# Mutating a minibinder against a DUF4180 protein

The target is a DUF4180 domain-containing protein from a Spirochaetota bacterium.

Target sequence: MQFEKRDSPVGTVAVVTMLTNRIEDTGDFLDVLASGASDALVLKVEHLNPAFFDLKTGIAGDMLQKVSTYGKRLLIVGDFDDVESEALRDFIRESNRTGRGVFSNSLETGIAALR

Starting binder: GNISREEWEELVEELSKVLSEKELDRFLYKYLKLFGGHPDEPEDWIAAVEDEEFDKEVKNDPEKKERVKEIIRRIVQ

Co-folded model of the target and the binder:
Amino acid sequence: MQFEKRDSPVGTVAVVTMLTNRIEDTGDFLDVLASGASDALVLKVEHLNPAFFDLKTGIAGDMLQKVSTYGKRLLIVGDFDDVESEALRDFIRESNRTGRGVFSNSLETGIAALR
Amino acid sequence: GNISREEWEELVEELSKVLSEKELDRFLYKYLKLFGGHPDEPEDWIAAVEDEEFDKEVKNDPEKKERVKEIIRRIVQ
């Protein structure tokens, strides 16, 4: 896997630029998070198993737990306009408001929103 | 305090017998919001049952809420 390092309001950012295999589960996510060795990790939505966005799988909770445990931040770049689950839309809105985990269609806007 | 993958799957399966798909989604959203994915104690899960937004979703049905609490107590250590 490959990263591009950048600066942000919260410190260093590791932007994933190449990922051989999609992140399928929490173990894969933790490996990527650790390898970036930065204050924040940036992923594209296509880097993740779509199951991340199904709350019943518990994968989102597991990933957020890891982010919080290691004192990191997470940005997921993608198109979230099509999210049909009202609960997931509310979660994304609240997560964006706090700035610990940001969902944005823009890398630059997303990085600037990290807190 | 982490729930195992098998415990999580059992919890979701049992809750789906009591809650509609929308109610379950709202409960799981609340769990994520309250704990950031860090469920440490059964009491943390019980707190999600008493959340005002979830109460509105289940129309303050005390029997349904108690059934949900019993499922949590049985499955979450």

All structures and effects on binding described here were computed, and none was measured.

## Variant 1

D25R/R26T/L32F ranked lower than the starting binder, the first incumbent. It moved a positive charge along the binder's second helix and put an aromatic ring in the following loop. Neither design could be placed reliably on the target, so contacts could not explain the result.

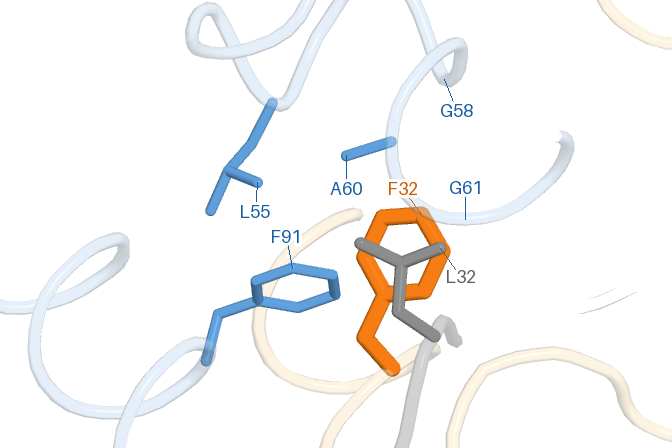
Binder mutation L32F near target L55, A60 and F91, with the old side chain gray, the new one orange and target residues blue. The close-ups each come from a single predicted structure, whose polar contacts are dashed; only those that persist from model to model count as bonds in the text.

## Variant 2

R5G/L32E was predicted to diminish binding. Glycine tends to loosen a helix and may have done so in the binder's first, while glutamate replaced a hydrophobic loop residue with a charge. The binding mode remained uncertain.

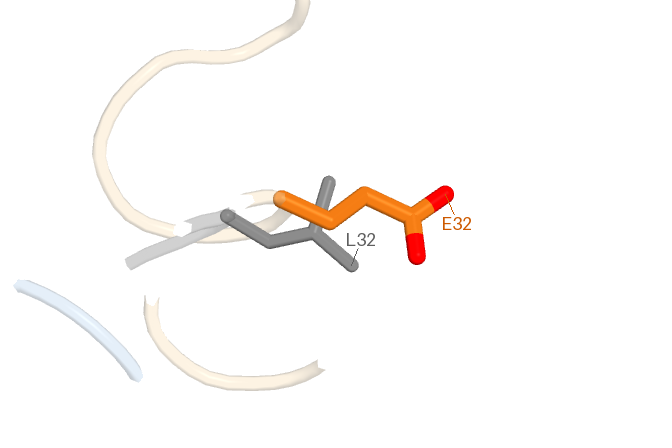
L32E, with the old binder laid onto the new pose and no target residue close enough to draw.

## Variant 3

E21S/L32K/G36Y ranked below the incumbent. It removed an acid from the second helix and gave the loop a positive charge and a bulky ring. As with glutamate, a charge at binder position 32 came with no dependable contacts.

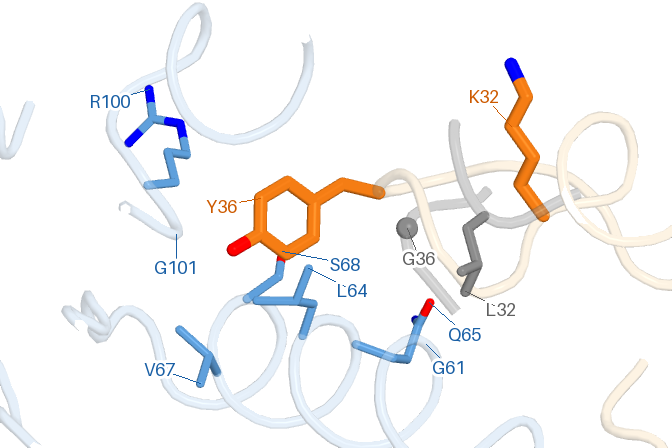
G36Y and L32K near target L64, Q65, S68 and R100.

## Variant 4

W8V/Y29W lowered predicted binding. The binder's first helix lost a large aromatic side chain and its second gained one, but the placement was too uncertain to say which mattered.

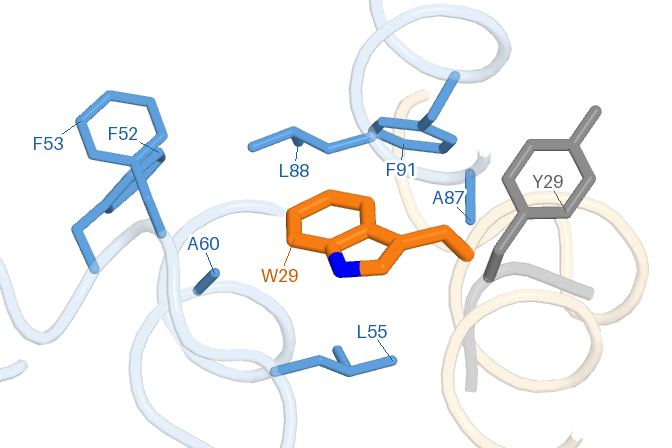
Y29W near target L55, A87 and F91.

## Variant 5

W8H/D25L/H38K ranked lower. A smaller, more polar ring entered the first helix, leucine replaced an acid in the second, and the loop gained a positive charge. No trustworthy interface emerged to account for the drop.

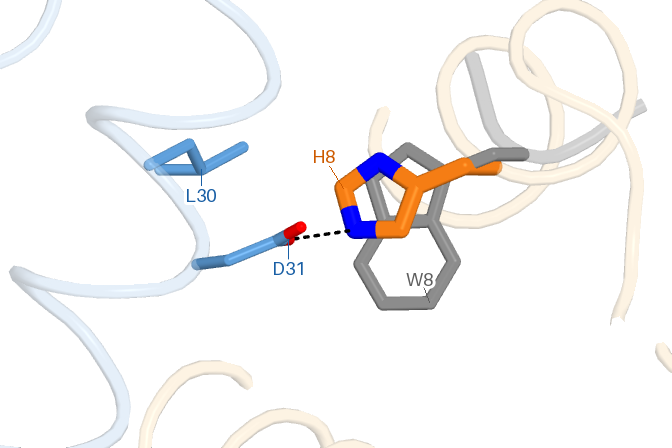
W8H near target L30 and D31, with the old binder laid onto the new pose.

## Variant 6

R5M/V12I was expected to diminish binding. Both mutations made the binder's first helix more hydrophobic, yet the added nonpolar surface found no reliable partner on the target.

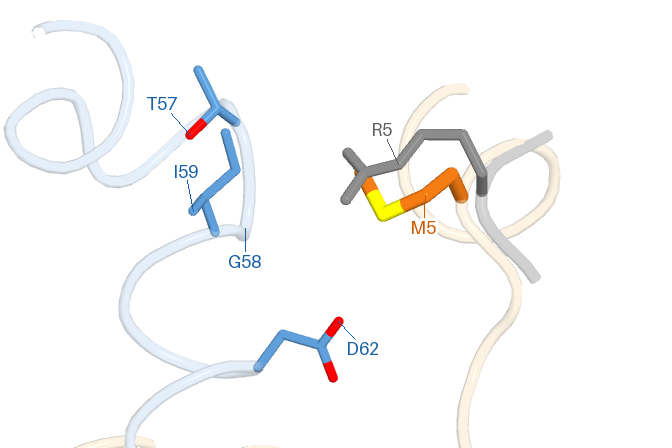
R5M near target T57, G58 and D62.

## Variant 7

E21R/R26E/L32M fell below the incumbent in rank. It swapped opposite charges within the second helix and kept loop position 32 hydrophobic but more flexible. With the docking unresolved, the cause stayed unclear.

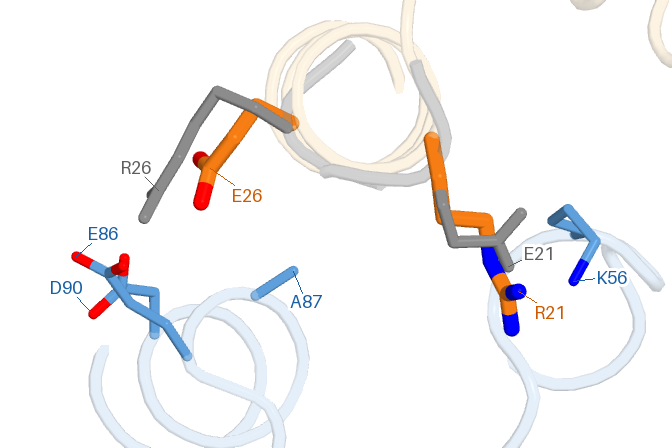
R26E and E21R near target K56, E86 and D90.

## Variant 8

R5M/Y29D/L32F was predicted to diminish binding. Losing an arginine and replacing a helical tyrosine with aspartate made the binder more acidic, while its loop gained a ring. There were no credible contacts to compare.

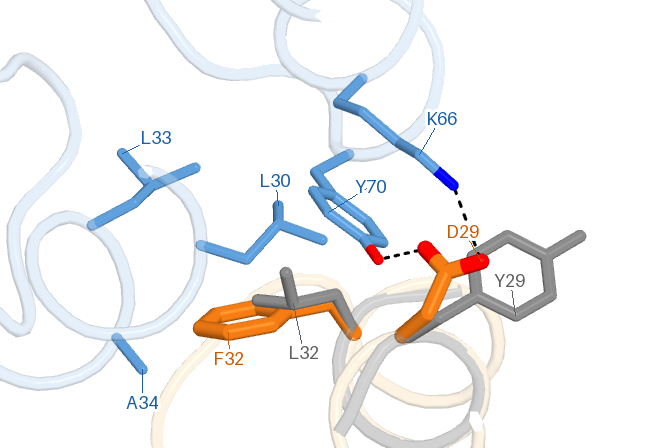
Y29D and L32F near target L30, L33 and Y70, with the old binder laid onto the new pose.

## Variant 9

E21V/K22R/G37S ranked lower, leaving the starting binder as incumbent. The second helix lost an acid and exchanged one base for another, and a loop glycine became a slightly more restricted serine. The binder's position on the target stayed in doubt.

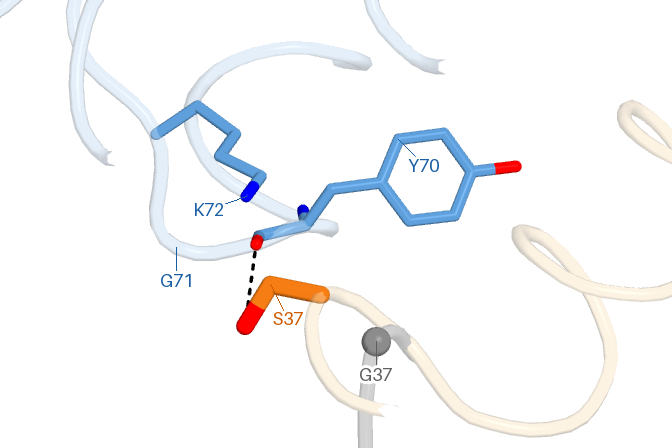
G37S near target Y70, G71 and K72, with the old binder laid onto the new pose.

## Variant 10

G37P/D55Q was predicted to boost binding greatly, and both mutations were carried forward in a new incumbent. The binder now had a well-defined placement, although neither P37 in its loop nor Q55 in its fourth helix touched the target consistently.

The effect was therefore probably indirect. Proline restricts the backbone and may have organized the loop, where binder L32 lay against target L55, A60 and F91, and binder H38 reached target G61 and Q65. Removing the negative charge at binder position 55 could also have helped, and the two effects could not be separated.

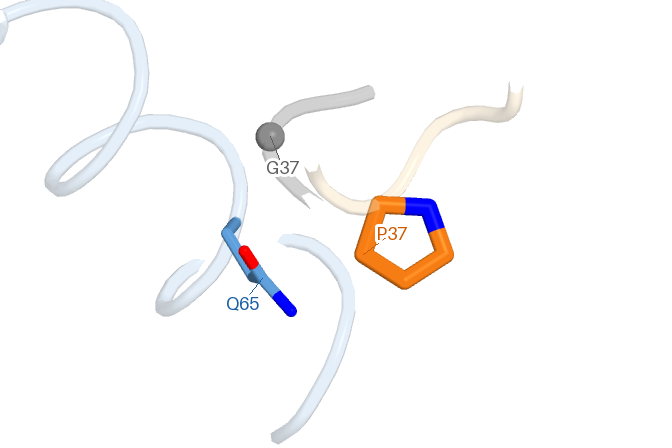
G37P near target Q65, with the old binder laid onto the new pose.

## Variant 11

K33N/P37A/H38L ranked far lower, and the defined placement was lost. In the incumbent's loop, K33 had only grazed target F91, but H38 had hydrogen-bonded to the backbone of target G61 and rested against target Q65. A leucine side chain cannot form that bond, and alanine lacks proline's rigidity, so either loss may have unsettled the loop.

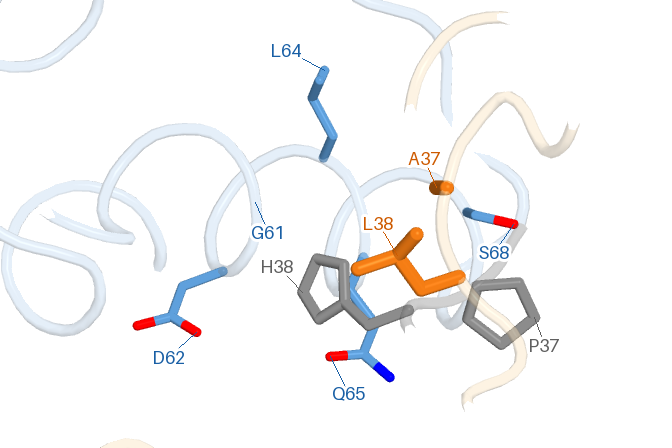
H38L and P37A near target G61, Q65 and S68.

## Variant 12

Y29L/L32M/K33V ranked far higher and became the incumbent, with all three mutations retained. In the second helix, binder Y29 had leaned on target A87, D90 and F91. Leucine kept A87 and F91 but traded the charged D90 for the nonpolar L55. In the loop, methionine preserved binder L32's contacts with target L55, A60 and F91 and also reached target L64. Binder V33 merely brushed target L64 and Q65.

The gain plausibly came from a closer fit to this hydrophobic patch on the target's helices, though no mutation was tested alone. L32M had also appeared in the lower-ranked variant 7, so it did not guarantee a gain.

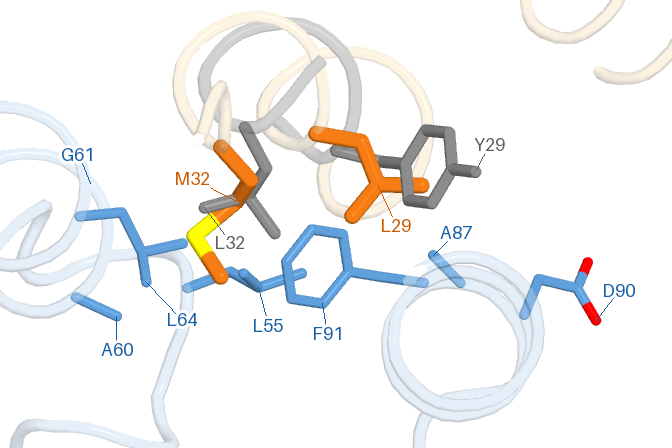
L32M and Y29L near target L55, A60, L64, A87 and F91.

## Variant 13

L28K/L34I sharply diminished predicted binding and left no reliable placement. Binder L28, in the second helix, had sat against target L55 and K56, so lysine would bring a charge beside both a nonpolar side chain and a like charge. Binder L34, in the loop, had nestled against target L64, V67 and R100, with its backbone hydrogen-bonded to target S68. Isoleucine branches closer to the backbone and might have disturbed that fit.

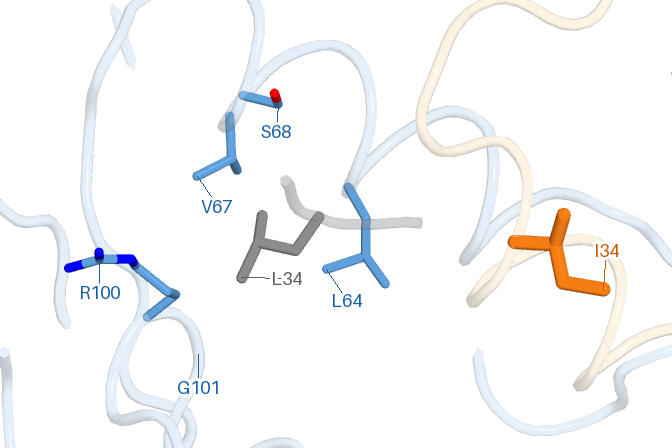
L34I near target L64, V67, S68 and R100, with the variant laid onto the earlier design's pose.

## Variant 14

E21L/D25H ranked far below the incumbent, and its binding mode was uncertain. In the binder's second helix, E21 had made only glancing contact with target K56, whereas D25 had touched target L55 and hydrogen-bonded to target S85. Histidine's bulkier ring may have been unable to reproduce that bond. Removing an acid near the target lysine could have added to the cost.

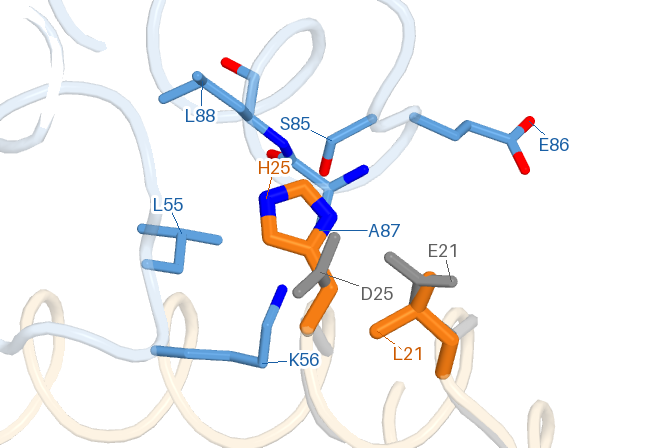
D25H and E21L near target L55, K56 and S85, with the variant laid onto the earlier design's pose.

## Variant 15

D25G/L28I/F35V was predicted to diminish binding greatly, with no dependable interface remaining. Glycine removed the binder side chain that had bonded to target S85, and isoleucine reshaped the one facing target L55 and K56. Binder F35, in the loop, had lain against target R73 on a strand and R100 in a loop. Aromatic rings pair well with arginine, and valine was probably too short to substitute, though any of the three changes could have been responsible.

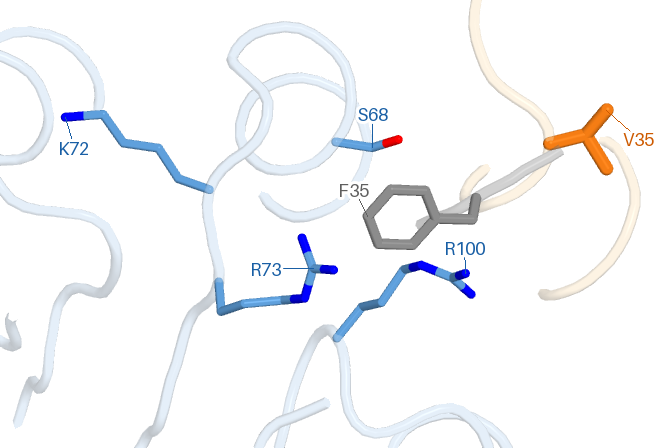
F35V near target S68, K72, R73 and R100.

## Variant 16

W8M/L29Y/M32N ranked much lower and could not be placed with confidence. Binder W8, in the first helix, had covered target K56, T57 and G58 and hydrogen-bonded to the backbone of K56 and T57. Methionine offers neither the broad ring nor its hydrogen-bond donor. Asparagine at binder position 32 put a short polar group where methionine had met the hydrophobic patch. Tyrosine at position 29 had been compatible with a defined interface in variant 10, making the other two mutations likelier causes of the lost placement.

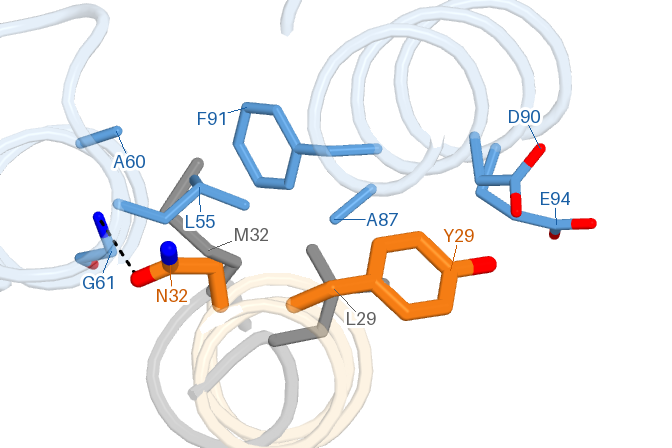
M32N and L29Y near target L55, A60, A87 and F91.

## Variant 17

L28M/V33I/L34A brought a large drop in predicted binding and an unresolved placement. Alanine could still offer a backbone hydrogen bond to target S68, but was probably too small to fill the space against target L64, V67 and R100. The other mutations were conservative, altering binder L28's contact with target L55 and K56 and enlarging the barely engaged binder V33. Their share of the loss was unknown.

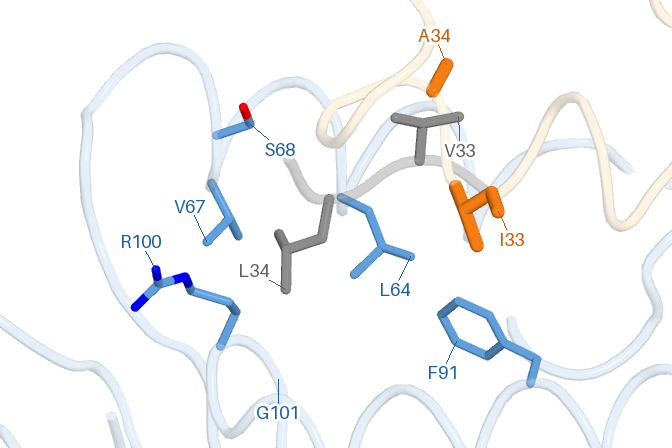
L34A and V33I near target L64, V67 and R100, with the variant laid onto the earlier design's pose.

## Variant 18

D25R/L28W ranked far lower, and the interface became uncertain. Binder D25 and L28, about a helical turn apart, had both touched target L55. Much larger side chains may have crowded that spot, and arginine also reversed the charge of the residue that had bonded to target S85.

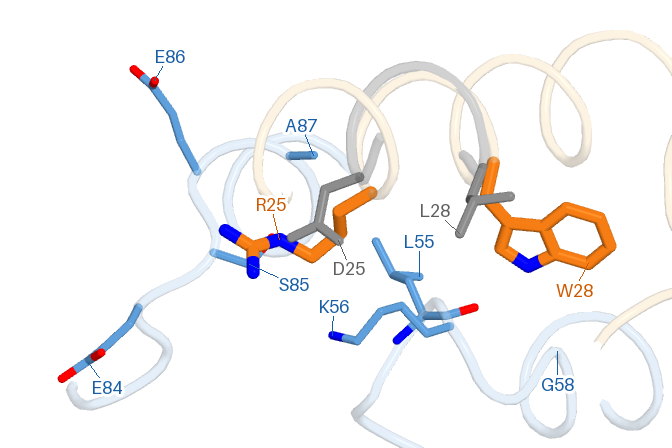
D25R and L28W near target L55, K56 and S85, with the variant laid onto the earlier design's pose.

## The final design

Variant 12 was the best overall. Carrying Y29L/L32M/K33V/G37P/D55Q, it ranked far higher than the starting binder and had a confidently predicted interface.

Final binder: GNISREEWEELVEELSKVLSEKELDRFLLKYMVLFGPHPDEPEDWIAAVEDEEFQKEVKNDPEKKERVKEIIRRIVQ

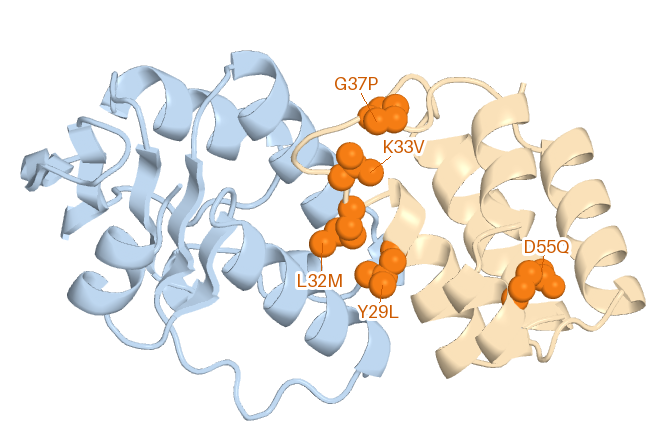
The final complex, with the target pale blue, the binder pale orange and side chains that differ from the start as orange spheres.

## What this target wants from a binder

The predictions favored aliphatic side chains over the patch formed by target L55, A60, L64, A87 and F91, supplied by binder L28, L29 and M32. Beside them, they favored leucine at binder position 34, against target L64 and V67, and an aromatic ring at 35, against target R73 and R100. Proline at 37 and glutamine at 55 were favored as a pair, apparently acting indirectly.

Polar contacts surrounded this core in the model. Binder W8 bonded to the backbone of target K56 and T57, binder D25 to target S85, and binder Y31 to target D62, while binder H38 rested on target Q65. Basic binder residues R5, K22 and R26 formed salt bridges with target D62, E86 and D90, respectively. Binder E57 lay near the like-charged target E86, a possible liability that went untested.

The predictions disfavored variants that put charged or polar residues at binder positions 28 or 32, shrank 8, 34 or 35, or replaced D25 or H38. Even conservative swaps at 28 and 34 appeared only in lower-ranked designs. Because every variant combined mutations, these preferences for individual positions remained inferences.